The target is a DUF1801-containing protein from a mine drainage metagenome.

Target sequence: MAPRKSDGAPPKAAPDLEQVAEAMRETIRAVGPELRVEQKWGTPWYIGQDLVVAVGAFGHHVGVEFWRGTSLRDPSHLLEGTGKNLRHVKLRTVADATNPEMRALVREAIRLDLVEEKRVR

Starting nanobody, numbered sequentially: QVQLVESGGGSVQAGGSLRLSCAASGTTLSDMAAGWFRQAPGKEREGVAALQAEYGNTYYADSVKGRFTVSLDNAKNTVYLQMNSLKPEDTALYYCAAGTGGNSFAAFFEDELYWGQGTQVTVSA

The two are predicted to dock like this:
Amino acid sequence: MAPRKSDGAPPKAAPDLEQVAEAMRETIRAVGPELRVEQKWGTPWYIGQDLVVAVGAFGHHVGVEFWRGTSLRDPSHLLEGTGKNLRHVKLRTVADATNPEMRALVREAIRLDLVEEKRVR
Amino acid sequence: QVQLVESGGGSVQAGGSLRLSCAASGTTLSDMAAGWFRQAPGKEREGVAALQAEYGNTYYADSVKGRFTVSLDNAKNTVYLQMNSLKPEDTALYYCAAGTGGNSFAAFFEDELYWGQGTQVTVSA
């Protein structure tokens, strides 16, 4: 099967994206077991002192959105987006979700949540 | 320069309908999250409805689900809010907004947006 299903193939509400999303949720739970989950704007958000990270399916990928994305160190340039604060990573495979660099981003996001003031909304 | 220009506001009796329009220039709404906020006197501004045309996603506040519909006309670069079964509590200044970045509606609701000037909707009992 040569291209990966996530390379522009139209997913249904598809088992592959569900598996990717669940792998990412497991990564987040492993790094931040104390984070609560709440629905915000139709997407589950992991919350510590403030919003930290969200996981959702968007068309052909799983999106991982970081509340303090512009403040994260990103040596491998995984983060995308142009907003003033939020950045996201697009995941297309389970391997993307279990990548040590994704784990490091989540860990740093949790650390920032502990030391930064809540954002005014 | 991004500009968003709203139209279609006005006064109606409860149960009536209005359609708001928001024409955009300087950006392409089909690449963005676009939609509507409202602010009633003495209240904070709240999100009403939004869409991401690229992903086919929509968001509606619970108070408007089933009554309001957000849509986009790509050729006219215009986002609409069709408001049916209007209630007095829908009375507010309605703003068009468009957001860049993000995959979810978080950027649309919590990041800085481009804003229109607002159009008043008044619903009489």

All structures and outcomes here are computed predictions, untested by experiment.

If N57L/E112Y were adopted, would it be worth keeping?

Result: No, predicted binding declines, and the starting design remains the running best. The binder's Asn57 in CDR2 grazes target Phe58, and its Glu112 in CDR3 forms a salt bridge with target Lys84. The variant cannot be placed reliably on the target, so neither mutation can be singled out.

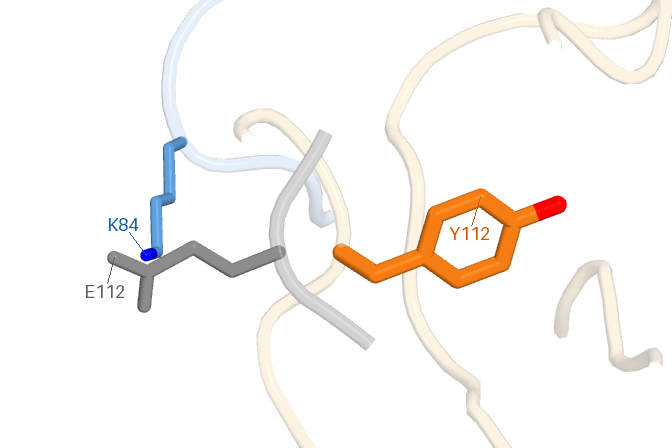
E112Y beside target Lys84, with the old side chain gray, the new one orange and target residues blue. The close-ups each come from a single predicted structure, whose polar contacts are dashed; only those that persist from model to model count as bonds in the text.

Can I order T100S without losing binding?

Result: Yes, predicted binding holds steady, though the mutation is not carried forward. Thr100 in CDR3 hydrogen-bonds to target Thr82, which serine only brushes, so that bond seems to contribute little here.

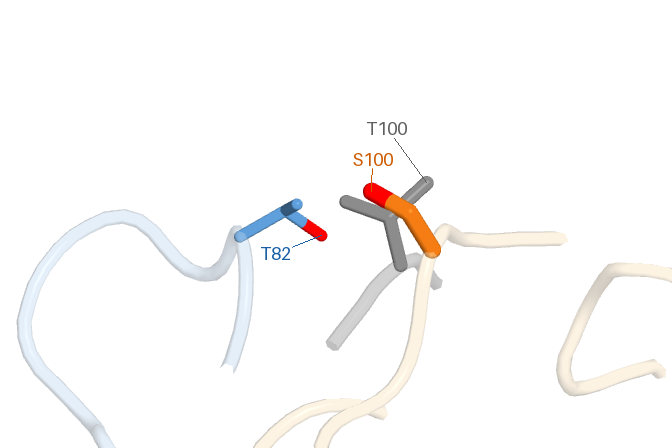
T100S beside target Thr82.

Does T100E/N103Y gain or lose affinity compared with the running best?

Result: It gains predicted affinity and becomes the running best. In a shifted pose, binder Glu100 trades the bond to target Thr82 for packing on Gly83 and Leu86 and bonds to the Asn85 and Leu86 backbone. Tyr103, also in CDR3, keeps asparagine's contacts with target Phe58, His61, Glu65 and His88, and its larger ring adds packing on Gly63 and Glu65 in the target's strands. Either mutation, or both, could explain the gain.

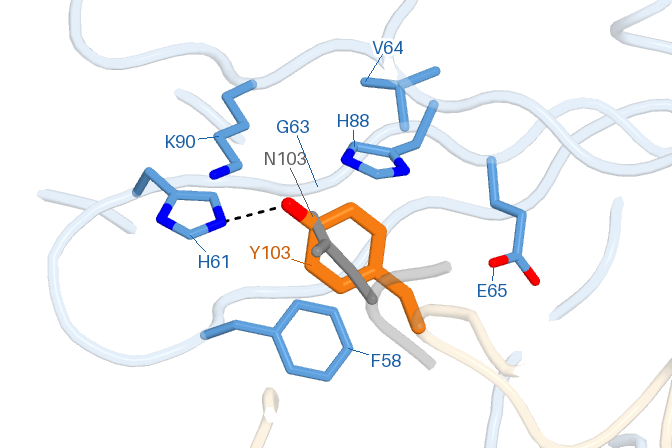
N103Y among target Phe58, His61, Gly63, Glu65 and His88.

What's the binding verdict on E112P?

Result: Favorable, with stronger predicted binding, so the mutation is kept. Binder Glu112 by now only skims target Lys84, and proline makes no lasting contact. The contacts do not explain the gain, though proline may stiffen CDR3 in a useful shape.

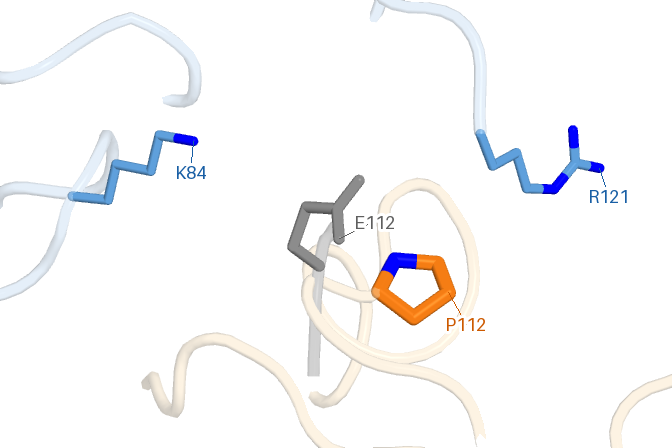
E112P near target Lys84 and Arg121.

Would D31K be worth keeping?

Result: Yes, modelled binding improves, and it joins the running best. Neither side chain at this CDR1 position holds on to the target, so the effect is probably indirect, perhaps through charge. The pose shifts, bringing CDR2's Gln52 and Asn57 against target Phe58 and its Tyr55 against target His61, while binder Glu100 loses contacts along target Gly83 to Asn85.

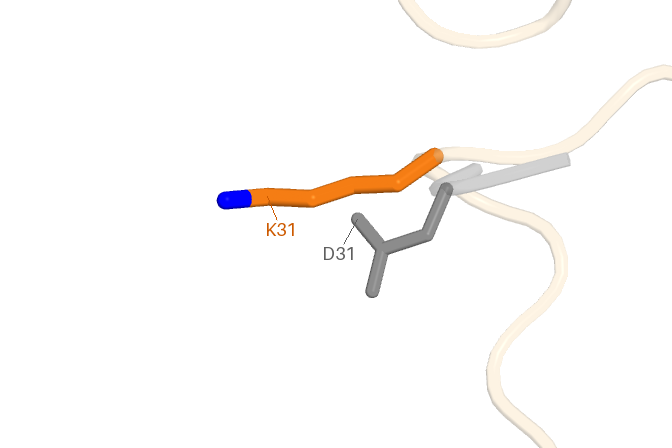
D31K, with the old binder laid onto the new pose.

Can I order E110Y/D111G without worrying about binding?

Result: No, binding is expected to drop. In CDR3, Tyr110 keeps glutamate's packing on target Trp41, Trp67 and Arg121 and adds Leu51 and Val120. However, binder Gly111 gives up aspartate's hydrogen bonds to the target loop at Asn85 and Leu86. That loss may outweigh the extra packing, although the mutations are not tested separately.

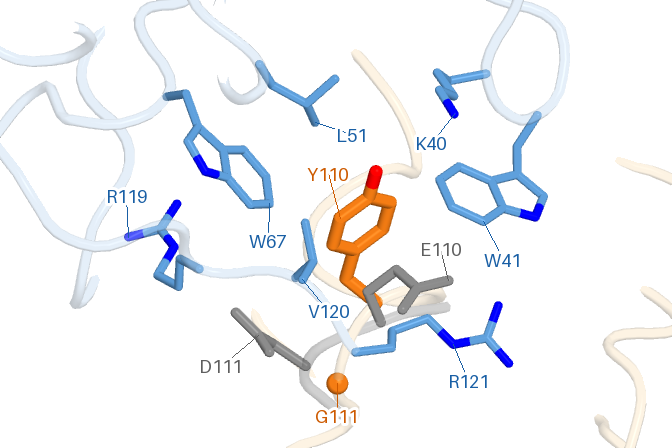
E110Y/D111G, overlaid on the new pose, with target Trp41, Leu51, Trp67, Val120 and Arg121.

Does M32R gain or lose affinity?

Result: It loses predicted affinity. Neither methionine nor arginine at this CDR1 position contacts the target consistently. The pose moves and binder Gln52 and Tyr55 come off target Phe58, suggesting an indirect cost.

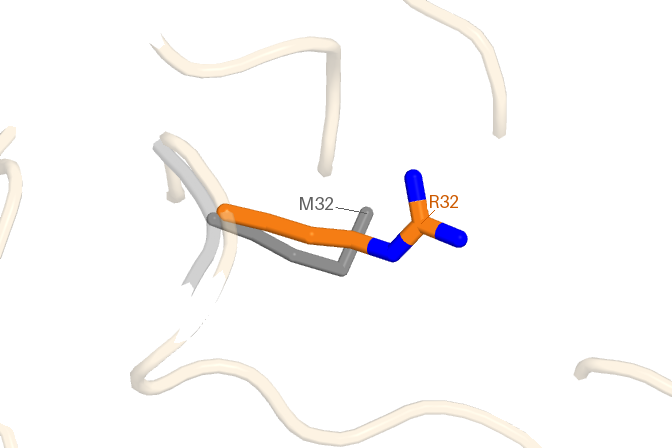
M32R, with the old binder laid onto the new pose.

What's the verdict on L113K?

Result: Unfavorable, with weaker computed binding. Leu113 in CDR3 lightly touches target Gly83, whereas lysine finds no stable partner. So small a contact hardly explains the decline, but CDR2 also loses some packing on target Phe58 and His61.

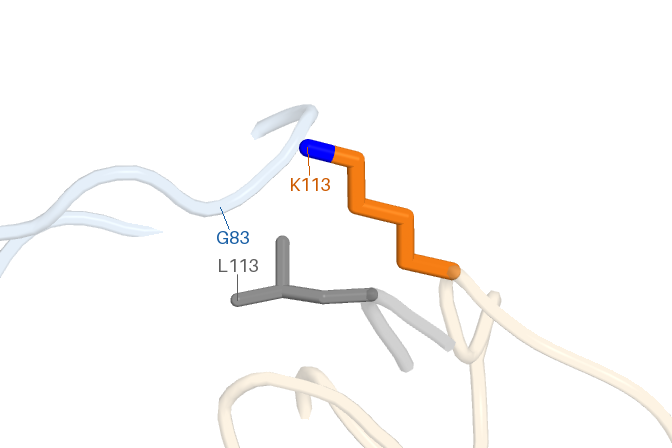
L113K near target Gly83.

If E54R were adopted, would it be worth keeping?

Result: No, predicted binding declines. This CDR2 position has no persistent target contact with either charge. The pose shifts and the neighboring binder residues Gln52, Tyr55 and Asn57 lose packing, so arginine may disturb how the loop sits.

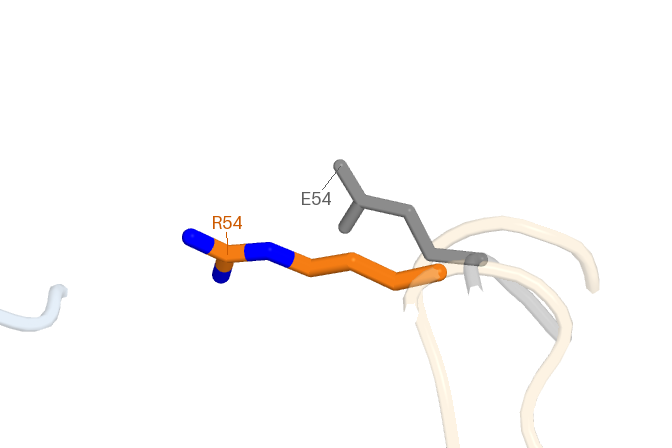
E54R, with the old binder laid onto the new pose.

Can I order Y103F without losing binding?

Result: No, predicted binding falls sharply. Binder Phe103 keeps the backbone hydrogen bond to target Glu65, but in a shifted pose its ring leaves target His61, Val62 and Lys90 and meets Phe58 and Val64. Only a hydroxyl is removed, which suggests that this group helps seat the ring on a partly polar surface.

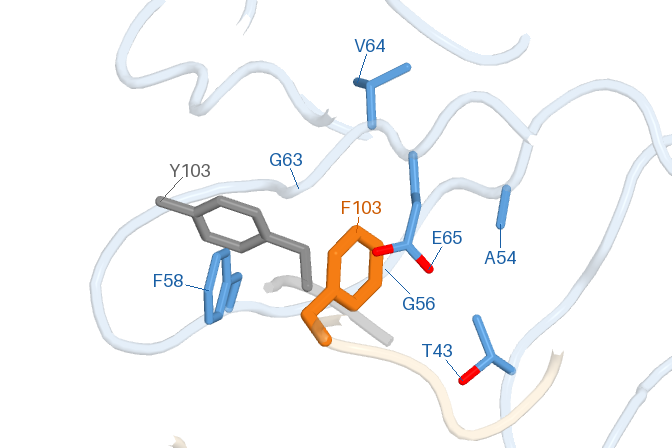
Y103F among target Gly56, Phe58, Gly63, Val64 and Glu65.

Does S104M gain or lose affinity compared with the running best?

Result: It loses a great deal of modelled affinity. Ser104 in CDR3 rests on target Thr43 and hydrogen-bonds to Glu65. Methionine reaches further, to target Trp45, Ala54 and Val55, but the bond disappears and the pose moves. The site appears to need a small polar side chain more than extra hydrophobic contact.

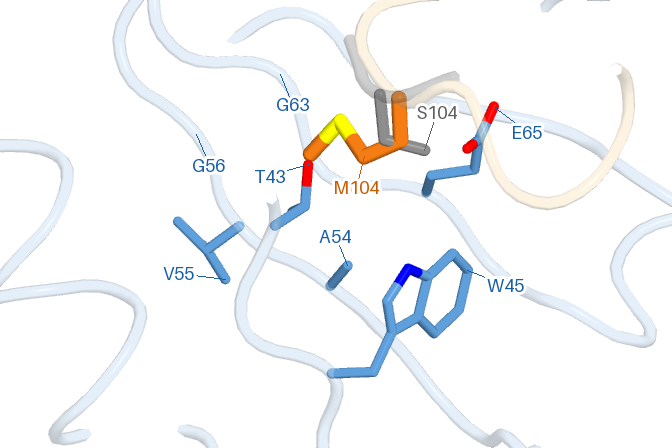
S104M among target Thr43, Trp45, Ala54, Val55 and Glu65.

What's the binding verdict on G102S?

Result: Unfavorable, as binding is predicted to weaken. Gly102 in CDR3 just grazes target Phe58, Glu65 and His88. Serine adds a hydrogen bond to that glutamate, yet CDR2 loses contacts with target Phe58, Gly59 and His61. Glycine's small size or flexibility may matter more than the added bond.

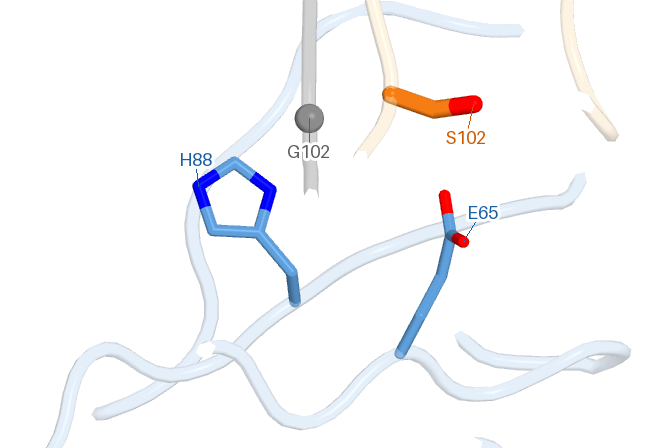
G102S beside target Glu65 and His88.

Would E100R be worth adopting?

Result: No, computed binding declines. In the running best, binder Glu100 lies against target Gly81 and hydrogen-bonds to both the backbone and side chain of Thr82. Arginine merely rests on target Gly83. This loop seems better suited to a carboxylate, which can accept hydrogen bonds, than to a long positive side chain.

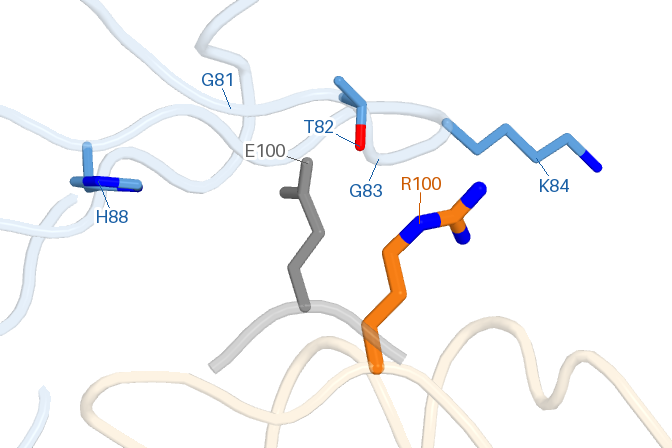
E100R beside target Gly81, Thr82, Gly83, Lys84 and His88.

Can I order N57R without worrying about binding?

Result: No, binding is expected to drop. Binder Arg57 still lies against target Phe58 but lacks asparagine's hydrogen bond to the Gly59 backbone. The short amide probably fits this strand edge better.

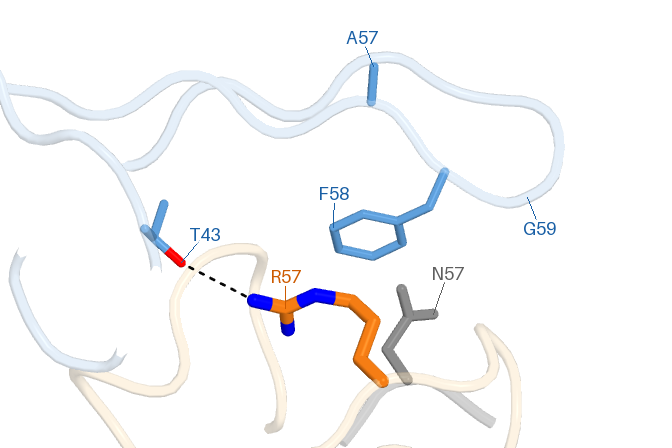
N57R near target Thr43, Ala57, Phe58 and Gly59.

Does Y55N gain or lose affinity?

Result: It loses predicted affinity. Tyr55 in CDR2 covers target Phe58, Gly59 and His61 and hydrogen-bonds to the histidine. Asparagine, presumably too short, keeps none of this, and binder Gln52 and Asn57 also lose contacts as the pose shifts.

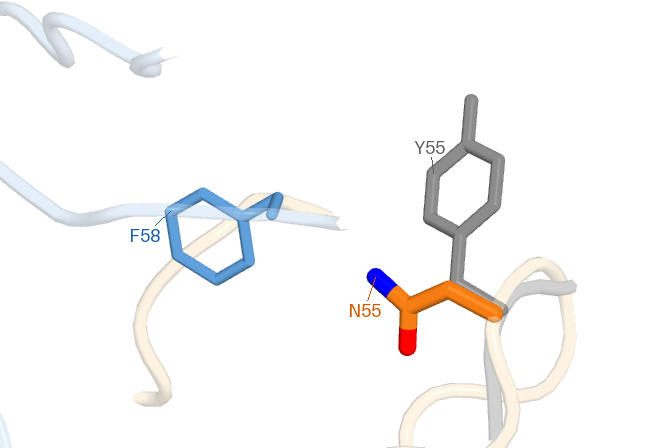
Y55N, overlaid on the new pose, near target Phe58.

What's the verdict on E100N?

Result: Unfavorable, with weaker modelled binding. Binder Asn100 only brushes target Thr82 and Gly83, without glutamate's hydrogen bonds. Taken with E100R, this suggests that glutamate's reach, charge or both matter in the current pose.

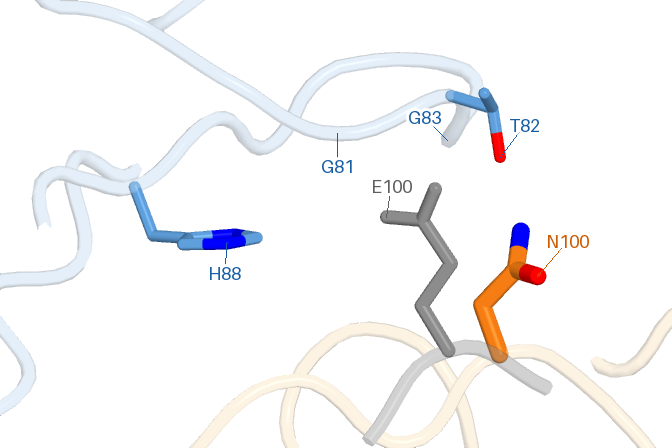
E100N beside target Gly81, Thr82, Gly83 and His88.

If F105I were adopted, would it be worth keeping?

Result: No, predicted binding declines steeply. Phe105 in CDR3 sits against target Phe58, whereas isoleucine contacts target Trp41 instead. The pose shifts and CDR2 loses packing on target Phe58 and His61. The pairing of two aromatic rings may anchor this region in a way that a branched aliphatic side chain cannot.

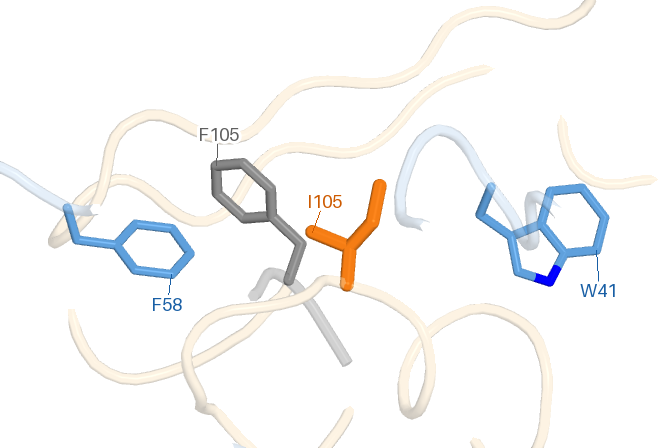
F105I with target Trp41 and Phe58.

Which design is best overall?

It carries D31K/T100E/N103Y/E112P and is predicted to bind far better than the starting design, with a confidently modelled interface.

Final sequence: QVQLVESGGGSVQAGGSLRLSCAASGTTLSKMAAGWFRQAPGKEREGVAALQAEYGNTYYADSVKGRFTVSLDNAKNTVYLQMNSLKPEDTALYYCAAGEGGYSFAAFFEDPLYWGQGTQVTVSA

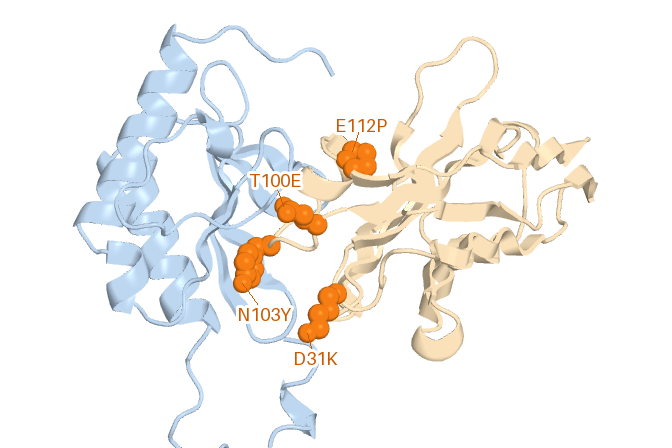
The final complex, with the target pale blue, the binder pale orange and the mutated side chains as orange spheres.

What does this target want from a binder?

The predictions favor a CDR3 built around Tyr103, Ser104 and Phe105: a hydroxyl-bearing ring across the target's strands, a small hydrogen-bonding side chain for target Glu65, and an aromatic partner for target Phe58. The mutations Y103F, S104M and F105I bring the largest predicted losses.

Around that core, they favor glycine at binder position 102 and acidic side chains at 100 and probably 111, which hydrogen-bond to the target loop from Thr82 to Leu86. In CDR2, the ring of Tyr55 and the short amide of Asn57 suit the target patch formed by Phe58, Gly59 and His61. Binder Tyr59, Ala106, Phe109 and Glu110 surround target Trp41, though none is tested alone. Binder Lys31 and Pro112 appear to help without steady contact.

The predictions argue against arginine at binder positions 32, 54, 57 and 100 and lysine at 113, so positive charge is no general remedy. They also argue against gaining a local contact at the cost of established hydrogen bonds or CDR2's fit around target Phe58.